# Substitutions in a minibinder against a halobacterial DUF7344 protein

The surface that the binder covers is mostly helical, with loops at its edges, and mixes acidic side chains with aliphatic and aromatic ones. It belongs to a DUF7344 domain-containing protein from Halobacteria, shown here as a sequence that may be a single domain.

Target: MMENVTHEDEDNQLSNDVLFDVLSHERRRFALYCLKRYQTPISLVDLADEVARLEYDAETPLQVSGEDVKEIYLHLYHSHIPRMEEANLLKYSQENDTVYLKSDISDLKPGKFI

Starting binder, an 86-residue helical minibinder: NEIEEEIEELREEVEEELEEIEEHEDPVVRKEGKRRLKKVLRLIERLARSPNPEESLEAIKKLFKRAISLKEVMVEIRKERKRKKQ

Computed backbone of the complex, before any changes:
Amino acid sequence: MMENVTHEDEDNQLSNDVLFDVLSHERRRFALYCLKRYQTPISLVDLADEVARLEYDAETPLQVSGEDVKEIYLHLYHSHIPRMEEANLLKYSQENDTVYLKSDISDLKPGKFI
Amino acid sequence: NEIEEEIEELREEVEEELEEIEEHEDPVVRKEGKRRLKKVLRLIERLARSPNPEESLEAIKKLFKRAISLKEVMVEIRKERKRKKQ
Repeated sequence: MMENVTHEDEDNQLSNDVLFDVLSHERRRFALYCLKRYQTPISLVDLADEVARLEYDAETPLQVSGEDVKEIYLHLYHSHIPRMEEANLLKYSQENDTVYLKSDISDLKPGKFI
Repeated sequence: NEIEEEIEELREEVEEELEEIEEHEDPVVRKEGKRRLKKVLRLIERLARSPNPEESLEAIKKLFKRAISLKEVMVEIRKERKRKKQ
């Protein structure tokens, strides 16, 4: 039997289980999609606007209520961004309230994770 | 007329909020809040030249309220962050 090259070497690469779990939530997939489109640091407020537009299939951000965007911002801040940062997909600057997609992730095709 | 008075009243409210945010201690709140409120002021200025201002006025009011709501949540979260570090 050939030995698995990735056997017991979890510290040096992303676990498929962890990545699958992170990408299982639609809001996190929308956030990642937005981050790939911009490729520069984006404010969490602007990210929430764009995620809200995508979730509601709206033509403009103003077609989504301010309360819905506020809820999305809070959910991103408290849950999704931390989980995606822990999985090494992005960096979040609390000092600037900005999100930065990691460059090695920007080269990956969405189909590789699903 | 009455719509012109509403527009000027809205402008005054936005300018008041902008003055207040300029004195906020958190630079991120100042930067993000100013950016959004200045956009609202620009739209109000264009509204005065619009042939159909009533529809645009309601959209601008929504944008203003959205800017205030997002500022408030940023302030709350960043205050919470400071409290945790103490």

On the target, Val45, Asp46 and Asp49 lie beside a stretch running from Pro61 to Val69. The site continues along a helix bearing Lys70, Tyr73, Leu74 and Tyr77, and includes a loop from Gln94 to Asn96.

All structures here are computed, and every effect on binding is a prediction drawn from them rather than a measurement. Each step is compared with the working design, the best so far, which is initially the starting binder.

## 1. Glu19Lys/Arg66Ile

Under Glu19Lys/Arg66Ile, predicted binding to the target is essentially unaffected, and the working design stays. Binder Arg66, in helix 3, forms a salt bridge with target Asp49, hydrogen-bonds to the Pro61 and Val64 backbone, and rests against Gly66 and Val69. Isoleucine only grazes this area, while binder position 19 makes no lasting contact as either residue. A new hydrogen bond from binder Glu32 to target Ser43 may compensate, but the contacts do not fully explain the tolerance.

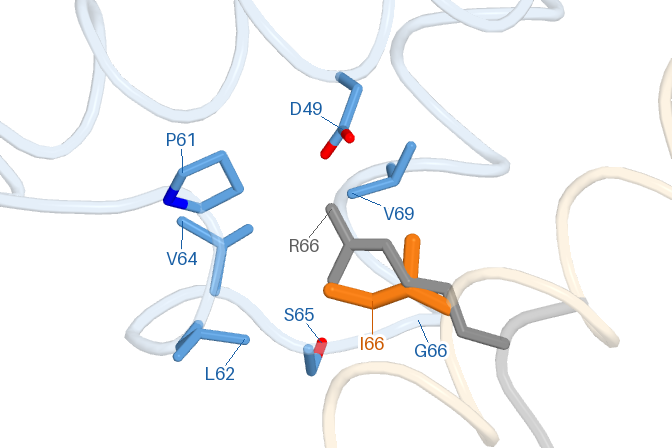
Arg66Ile near target Asp49, Pro61, Val64 and Val69, with the old side chain in gray, the new one in orange and target residues in blue. Here and below, any dashes link polar atoms that lie close in one sampled model; the discussion ignores those that don't recur across predictions.

## 2. Ala59Val/Leu70Ile

The predicted outcome of Ala59Val/Leu70Ile is a large loss of binding, with no reliable placement of the binder. In helix 3 of the working design, Leu70 sits against target Val45 and Val69, and Ala59 just brushes target Leu62. Both replacements branch at the beta carbon, which could strain the helix or spoil its fit. Neither is isolated as the cause.

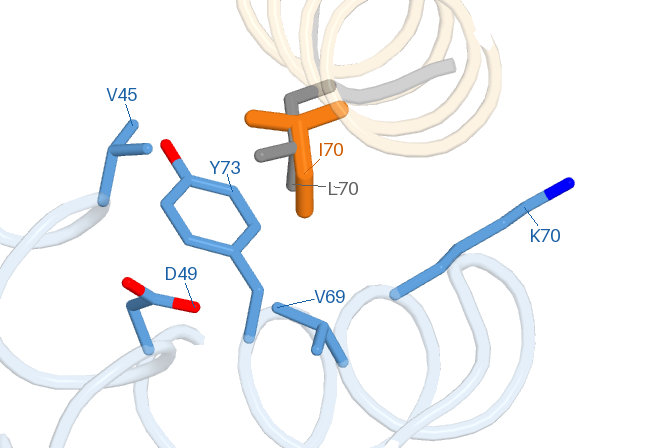
Leu70Ile beside target Val45, Val69 and Tyr73.

## 3. Glu32Gln/Arg36Trp

Glu32Gln/Arg36Trp, when compared with the working design, produces much looser predicted binding, and the complex becomes uncertain. Binder Arg36, in helix 2, lies against target Val45 and forms salt bridges with Asp46 and Asp49, whereas binder Glu32 only skims target Ser43. Tryptophan is bulky and cannot pair with the acids, making it the likelier cause.

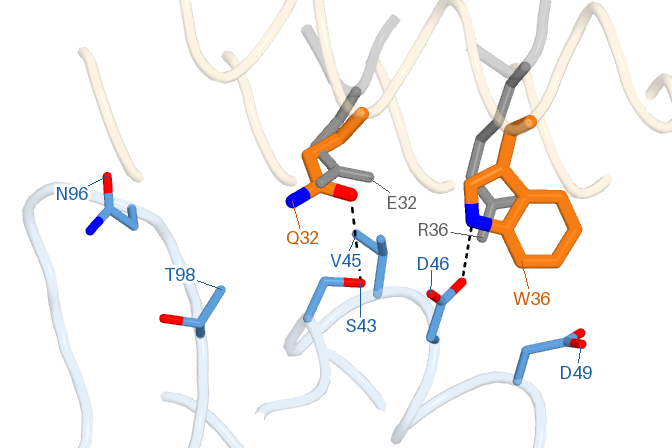
Arg36Trp and Glu32Gln near target Ser43, Val45, Asp46 and Asp49.

## 4. Arg66Lys/Val73Lys

For Arg66Lys/Val73Lys, the affinity prediction is a steep decline from the working design, without a credible bound arrangement. Lysine keeps the charge at binder position 66 but has fewer hydrogen-bond donors. Since isoleucine is tolerated there, suspicion falls more on binder Val73, which nestles among target Lys70, Tyr73 and Leu74. A lysine would bring positive charge into a largely nonpolar contact beside another lysine.

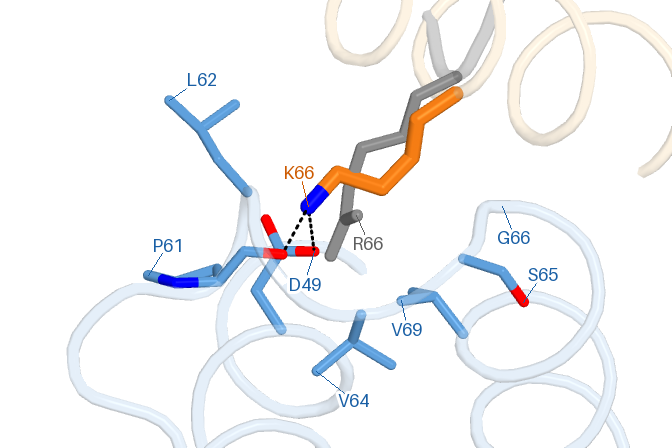
Arg66Lys near target Asp49, Pro61, Val64 and Val69.

## 5. Arg35Gln/Arg36Glu

The Arg35Gln/Arg36Glu variant is predicted to engage the target far less strongly than the working design does, and its position is unresolved. Both binder arginines pair with target Asp46, and Arg36 also reaches Asp49. The substitutions remove both positive charges and put a carboxylate opposite the acids, so lost attraction and added repulsion are a plausible explanation.

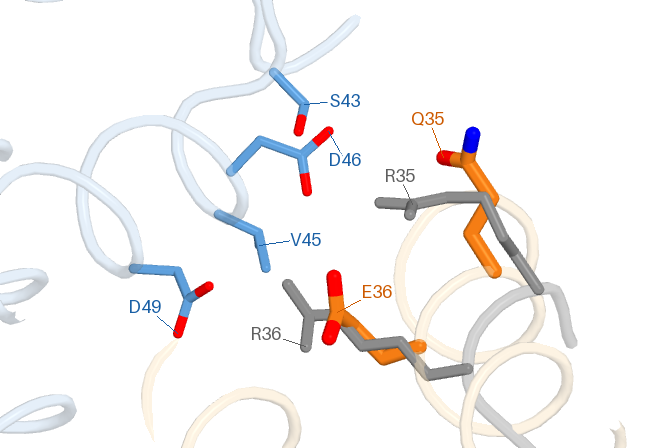
Arg36Glu and Arg35Gln facing target Val45, Asp46 and Asp49.

## 6. Arg66Met/Met74Val

Taken alone, the Arg66Met/Met74Val variant may well bind the target far less tightly than the working design, as the prediction yields no dependable complex. Methionine cannot supply the polar contacts of binder Arg66, but neither can the tolerated isoleucine. Binder Met74 reaches from helix 3 to target Val45, and a short, branched valine may fail to span that gap. The two effects cannot be separated.

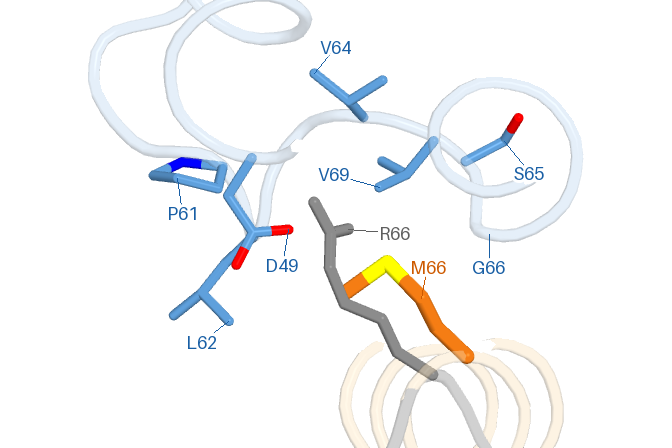
Arg66Met near target Asp49, Pro61, Val64 and Val69.

## 7. Val28Ala/Leu63Tyr

Under Val28Ala/Leu63Tyr, predicted binding is worse. Binder position 28, in helix 2, still touches target Asn96, and binder position 63, in helix 3, still touches target Leu62. Binder Met74 even adds a contact with target Asp97. Alanine may cover too little surface, or tyrosine may fit awkwardly, but the contacts themselves do not account for the decline.

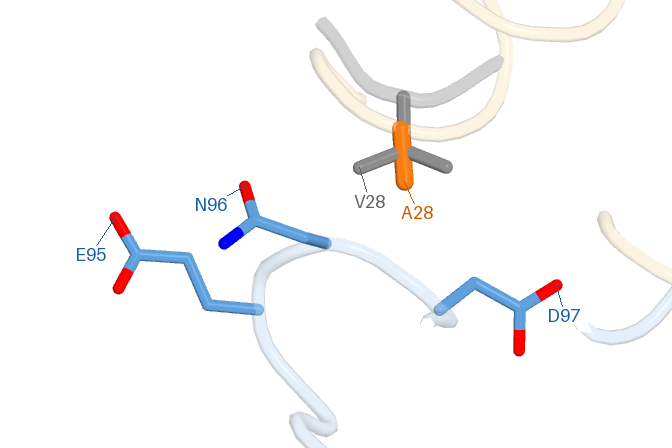
Val28Ala beside target Glu95, Asn96 and Asp97.

## 8. Val28Leu/Ile77Phe

The computed outcome of Val28Leu/Ile77Phe is a severe loss of binding, leaving no trustworthy docked structure. In the working design, Val28 meets target Asn96, and Ile77, in helix 3, lies against target Tyr73, Leu74 and Tyr77. Both side chains grow. A rigid phenyl ring may crowd the target's tyrosines, although the leucine could also contribute.

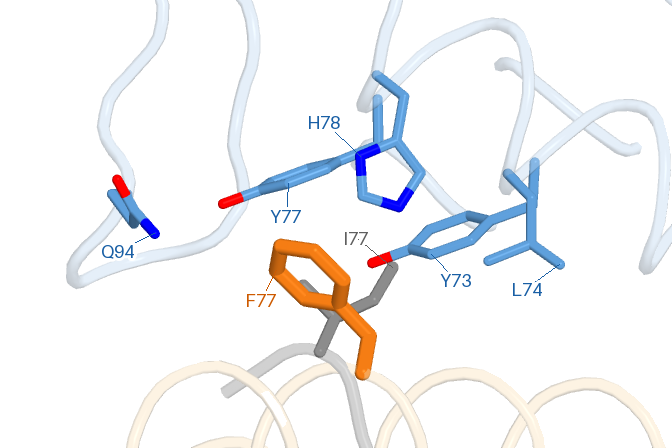
Ile77Phe beside target Tyr73, Leu74 and Tyr77.

## 9. Glu32Asp/Leu63Met

Glu32Asp/Leu63Met, set against the working design, produces roughly equivalent predicted binding and is not carried forward. Binder Glu32 has only a glancing contact with target Ser43, and the aspartate sits near the like charge of target Asp46 with no evident net cost. Methionine keeps the contact of binder Leu63 with target Leu62, as suits a flexible nonpolar residue of similar size.

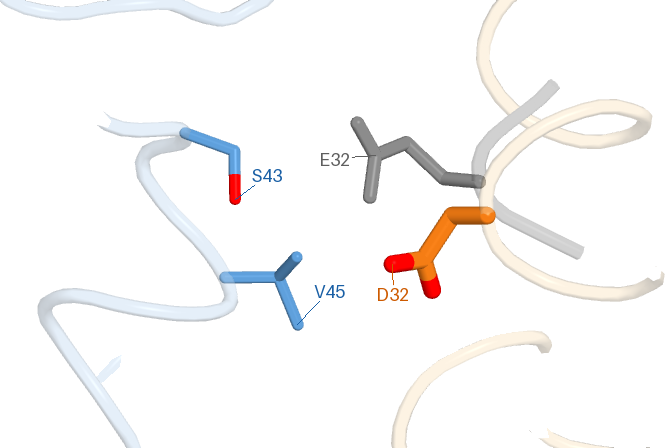
Glu32Asp near target Ser43 and Val45.

## 10. Arg66Tyr/Arg81Ile

For Arg66Tyr/Arg81Ile, the affinity prediction is a sharp decline from the working design, with no convincing binding mode. Tyrosine puts a broad ring where binder Arg66 reaches target Asp49 and the nearby backbone. Isoleucine cannot make the hydrogen bond that binder Arg81, late in helix 3, donates to target Gln94. Poor fit at either position could be responsible.

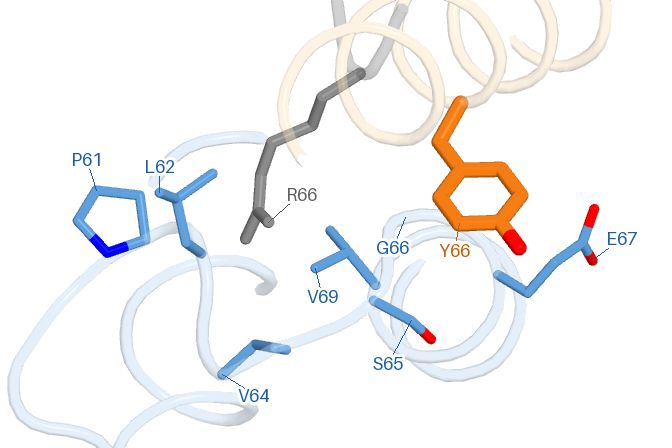
Arg66Tyr near target Pro61, Val64, Gly66 and Val69.

## 11. Lys62His/Arg81Phe

The Lys62His/Arg81Phe variant is predicted to engage the target more strongly than the working design does, and takes its place. Binder Lys62, in helix 3, has no persistent contact. Histidine there hydrogen-bonds to the backbone of target Pro61 and Val64 and lies against Pro61 and Leu62, a setting suited to a compact polar ring.

Binder Phe81 keeps the packing against target Gln94 without the hydrogen bond, so that bond appears dispensable. Binder Leu63 shifts from target Leu62 to Pro61, and binder Glu32 gains a hydrogen bond to target Ser43. The histidine offers the clearer explanation, but the gain belongs to the pair.

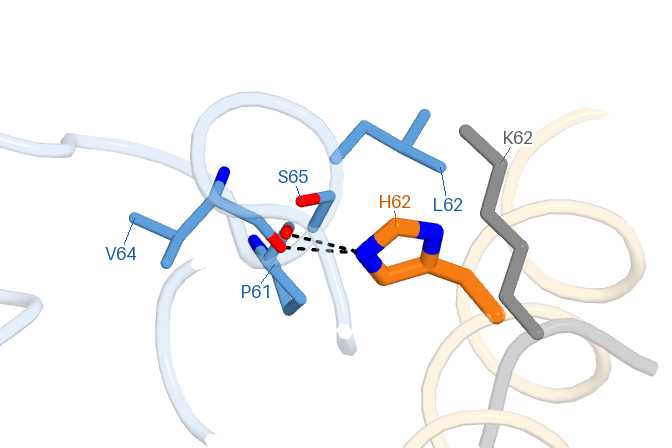
Lys62His beside target Pro61, Leu62, Val64 and Ser65.

## 12. Ile77Ser/Arg78Tyr

Taken alone, the Ile77Ser/Arg78Tyr variant may well bind far less tightly than the working design, since the prediction cannot place it with confidence. Binder Ile77 now contacts target Leu74 and Tyr77, while binder Arg78 hydrogen-bonds to the backbone of target Gln94 and Glu95. Serine puts a hydroxyl against nonpolar surface, and tyrosine lacks arginine's multiple donors. Either could undermine this end of helix 3.

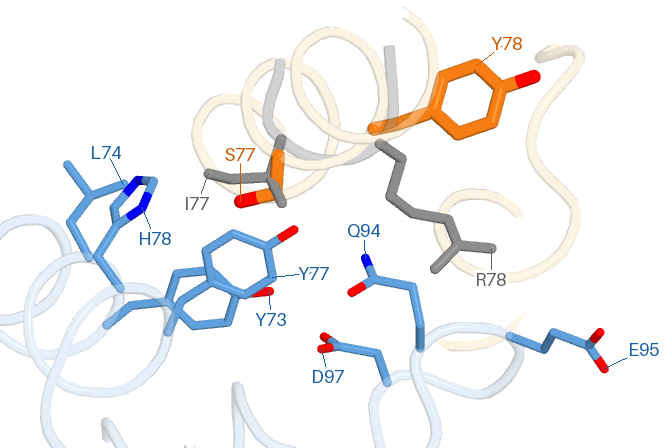
Ile77Ser and Arg78Tyr near target Leu74, Tyr77, Gln94 and Glu95.

## 13. Glu32Arg/Ile77Ala

Under Glu32Arg/Ile77Ala, predicted binding is about the same, so neither substitution is kept. Binder Arg32 still touches target Ser43 but trades the glutamate's hydrogen bond there for bonds to Thr98 and the Asn96 backbone. Binder Ala77 loses target Leu74, yet stays against Tyr77 and hydrogen-bonds to it through its own backbone.

Elsewhere, binder Glu72 pairs with target Lys70, and binder Arg35 loses a hydrogen bond to target Ser43. Gains and losses may cancel, but position 77 evidently can accept a small nonpolar residue in this context.

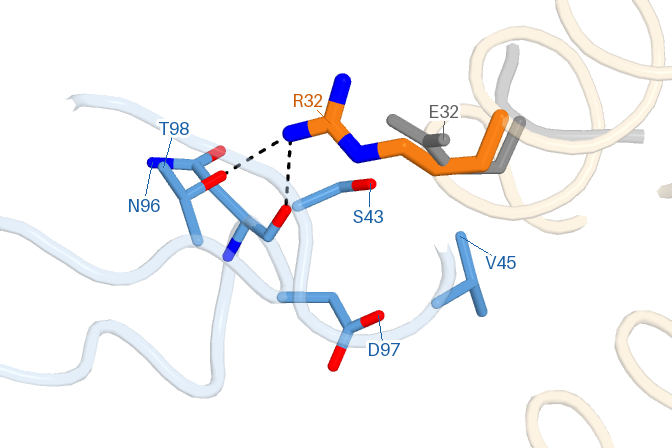
Glu32Arg near target Ser43, Asn96 and Thr98.

## 14. Val73Ala/Ile77Val

The predicted outcome of Val73Ala/Ile77Val is a gain in binding, and this variant becomes the working design. Binder Ala73 retains the contacts with target Lys70, Tyr73 and Leu74. Binder Val77 keeps target Tyr77 and exchanges Leu74 for Tyr73.

Binder Leu70 and Met74 now also reach target Tyr73, and binder Glu72 forms a salt bridge with target Lys70, while binder Glu32 and Arg35 lose their hydrogen bonds to target Ser43. The two smaller side chains, a helical turn apart, may together let helix 3 settle closer around the target's tyrosine.

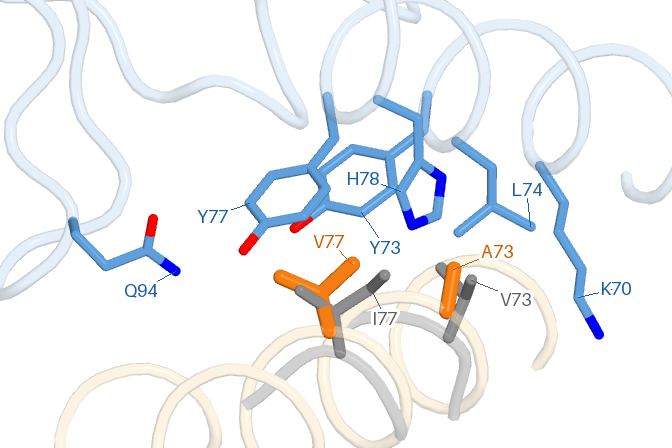
Ile77Val and Val73Ala against target Lys70, Tyr73, Leu74 and Tyr77.

## 15. Val40Ile/Ser69Ala

Val40Ile/Ser69Ala, when compared with the working design, produces much the same predicted binding and is set aside. Binder position 40 has no lasting target contact either way. Binder Ala69 lies against target Gly66 as the serine does, suggesting that the hydroxyl matters little. Binder Arg66 gains target Ser65 but loses Val69 and its bond to the Val64 backbone.

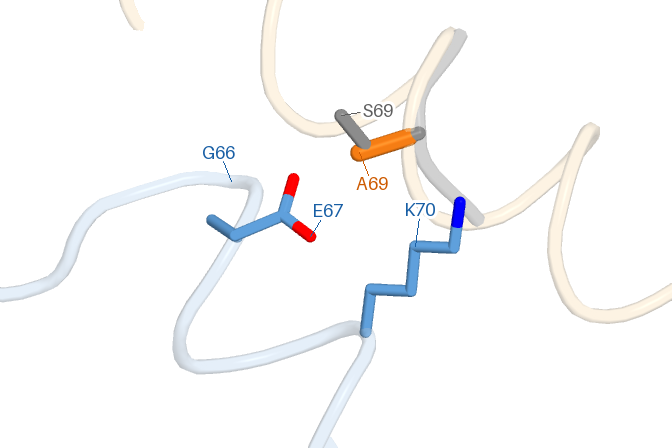
Ser69Ala near target Gly66, Glu67 and Lys70.

## 16. Lys31Arg/Ala48Lys

For Lys31Arg/Ala48Lys, the affinity prediction shows no real departure from the working design, which stays. Both positions are in binder helix 2 and begin without a stable target contact. Arg31 adds a hydrogen bond to the backbone of target Asn96, while Lys48 remains unengaged. A bond at the rim may gain little because water competes for both partners.

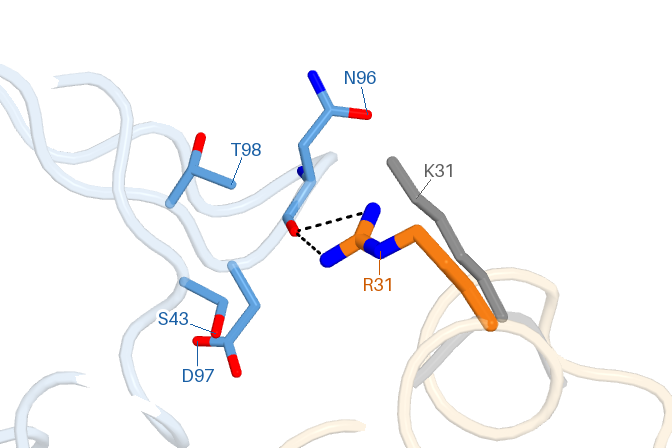
Lys31Arg near target Asn96, Asp97 and Thr98.

## 17. Pro53Lys/Lys65Asp

The Pro53Lys/Lys65Asp variant is predicted to engage the target about as strongly as the working design does, and is not adopted. Binder position 53, early in helix 3, forms no steady contact as either residue. Binder Asp65 makes a hydrogen bond to the backbone of target Gly66 that lysine does not. Binder Arg66 gains contact with target Val64, while binder Arg36 loses its packing on Val45, so the changes may balance.

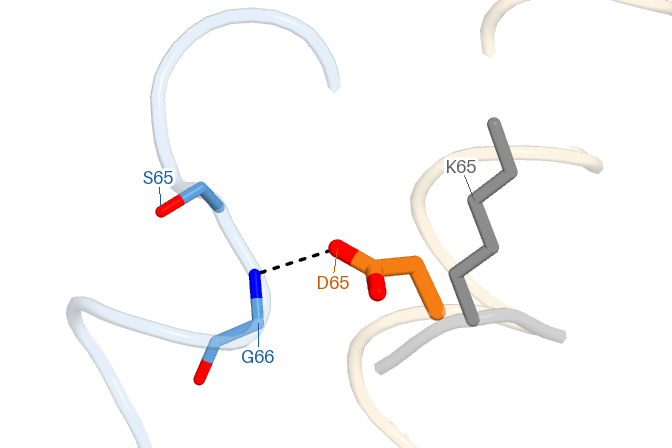
Lys65Asp beside target Ser65 and Gly66.

## The resulting design

The best design comes from step 14 and carries Lys62His/Val73Ala/Ile77Val/Arg81Phe. It is predicted to bind far better than the starting binder, with a confidently modeled interface.

Final binder: NEIEEEIEELREEVEEELEEIEEHEDPVVRKEGKRRLKKVLRLIERLARSPNPEESLEAIKHLFKRAISLKEAMVEVRKEFKRKKQ

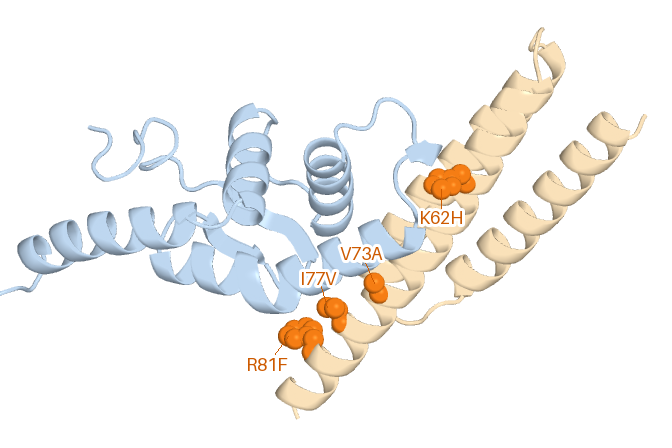
The whole final complex, with the target in pale blue, the binder in pale orange and side chains that differ from the start as orange spheres.

## What this target wants from a binder

The predictions favor positive charge from binder Arg35 and Arg36 opposite target Asp46 and Asp49. Along helix 3, they favor a nonpolar face around target Tyr73, with Leu70 and Met74 accompanied by small residues at 73 and 77, best as alanine and valine.

At one end of that face, the preferred design has His62 and Arg66 bonding to the backbone of target Pro61 and Val64, although isoleucine is tolerated at 66 in one variant. At the other, Arg78 bonds to the backbone of target Gln94 and Glu95, and Phe81 rests against Gln94. Extra hydrogen bonds from binder positions 31, 32 and 65 bring no clear predicted benefit.

The predictions argue against tryptophan or glutamate at binder position 36, lysine at 73, phenylalanine or serine at 77, and beta-branched replacements at 70 and 74. Every step changes two residues, so these are inferences from pairs rather than isolated effects.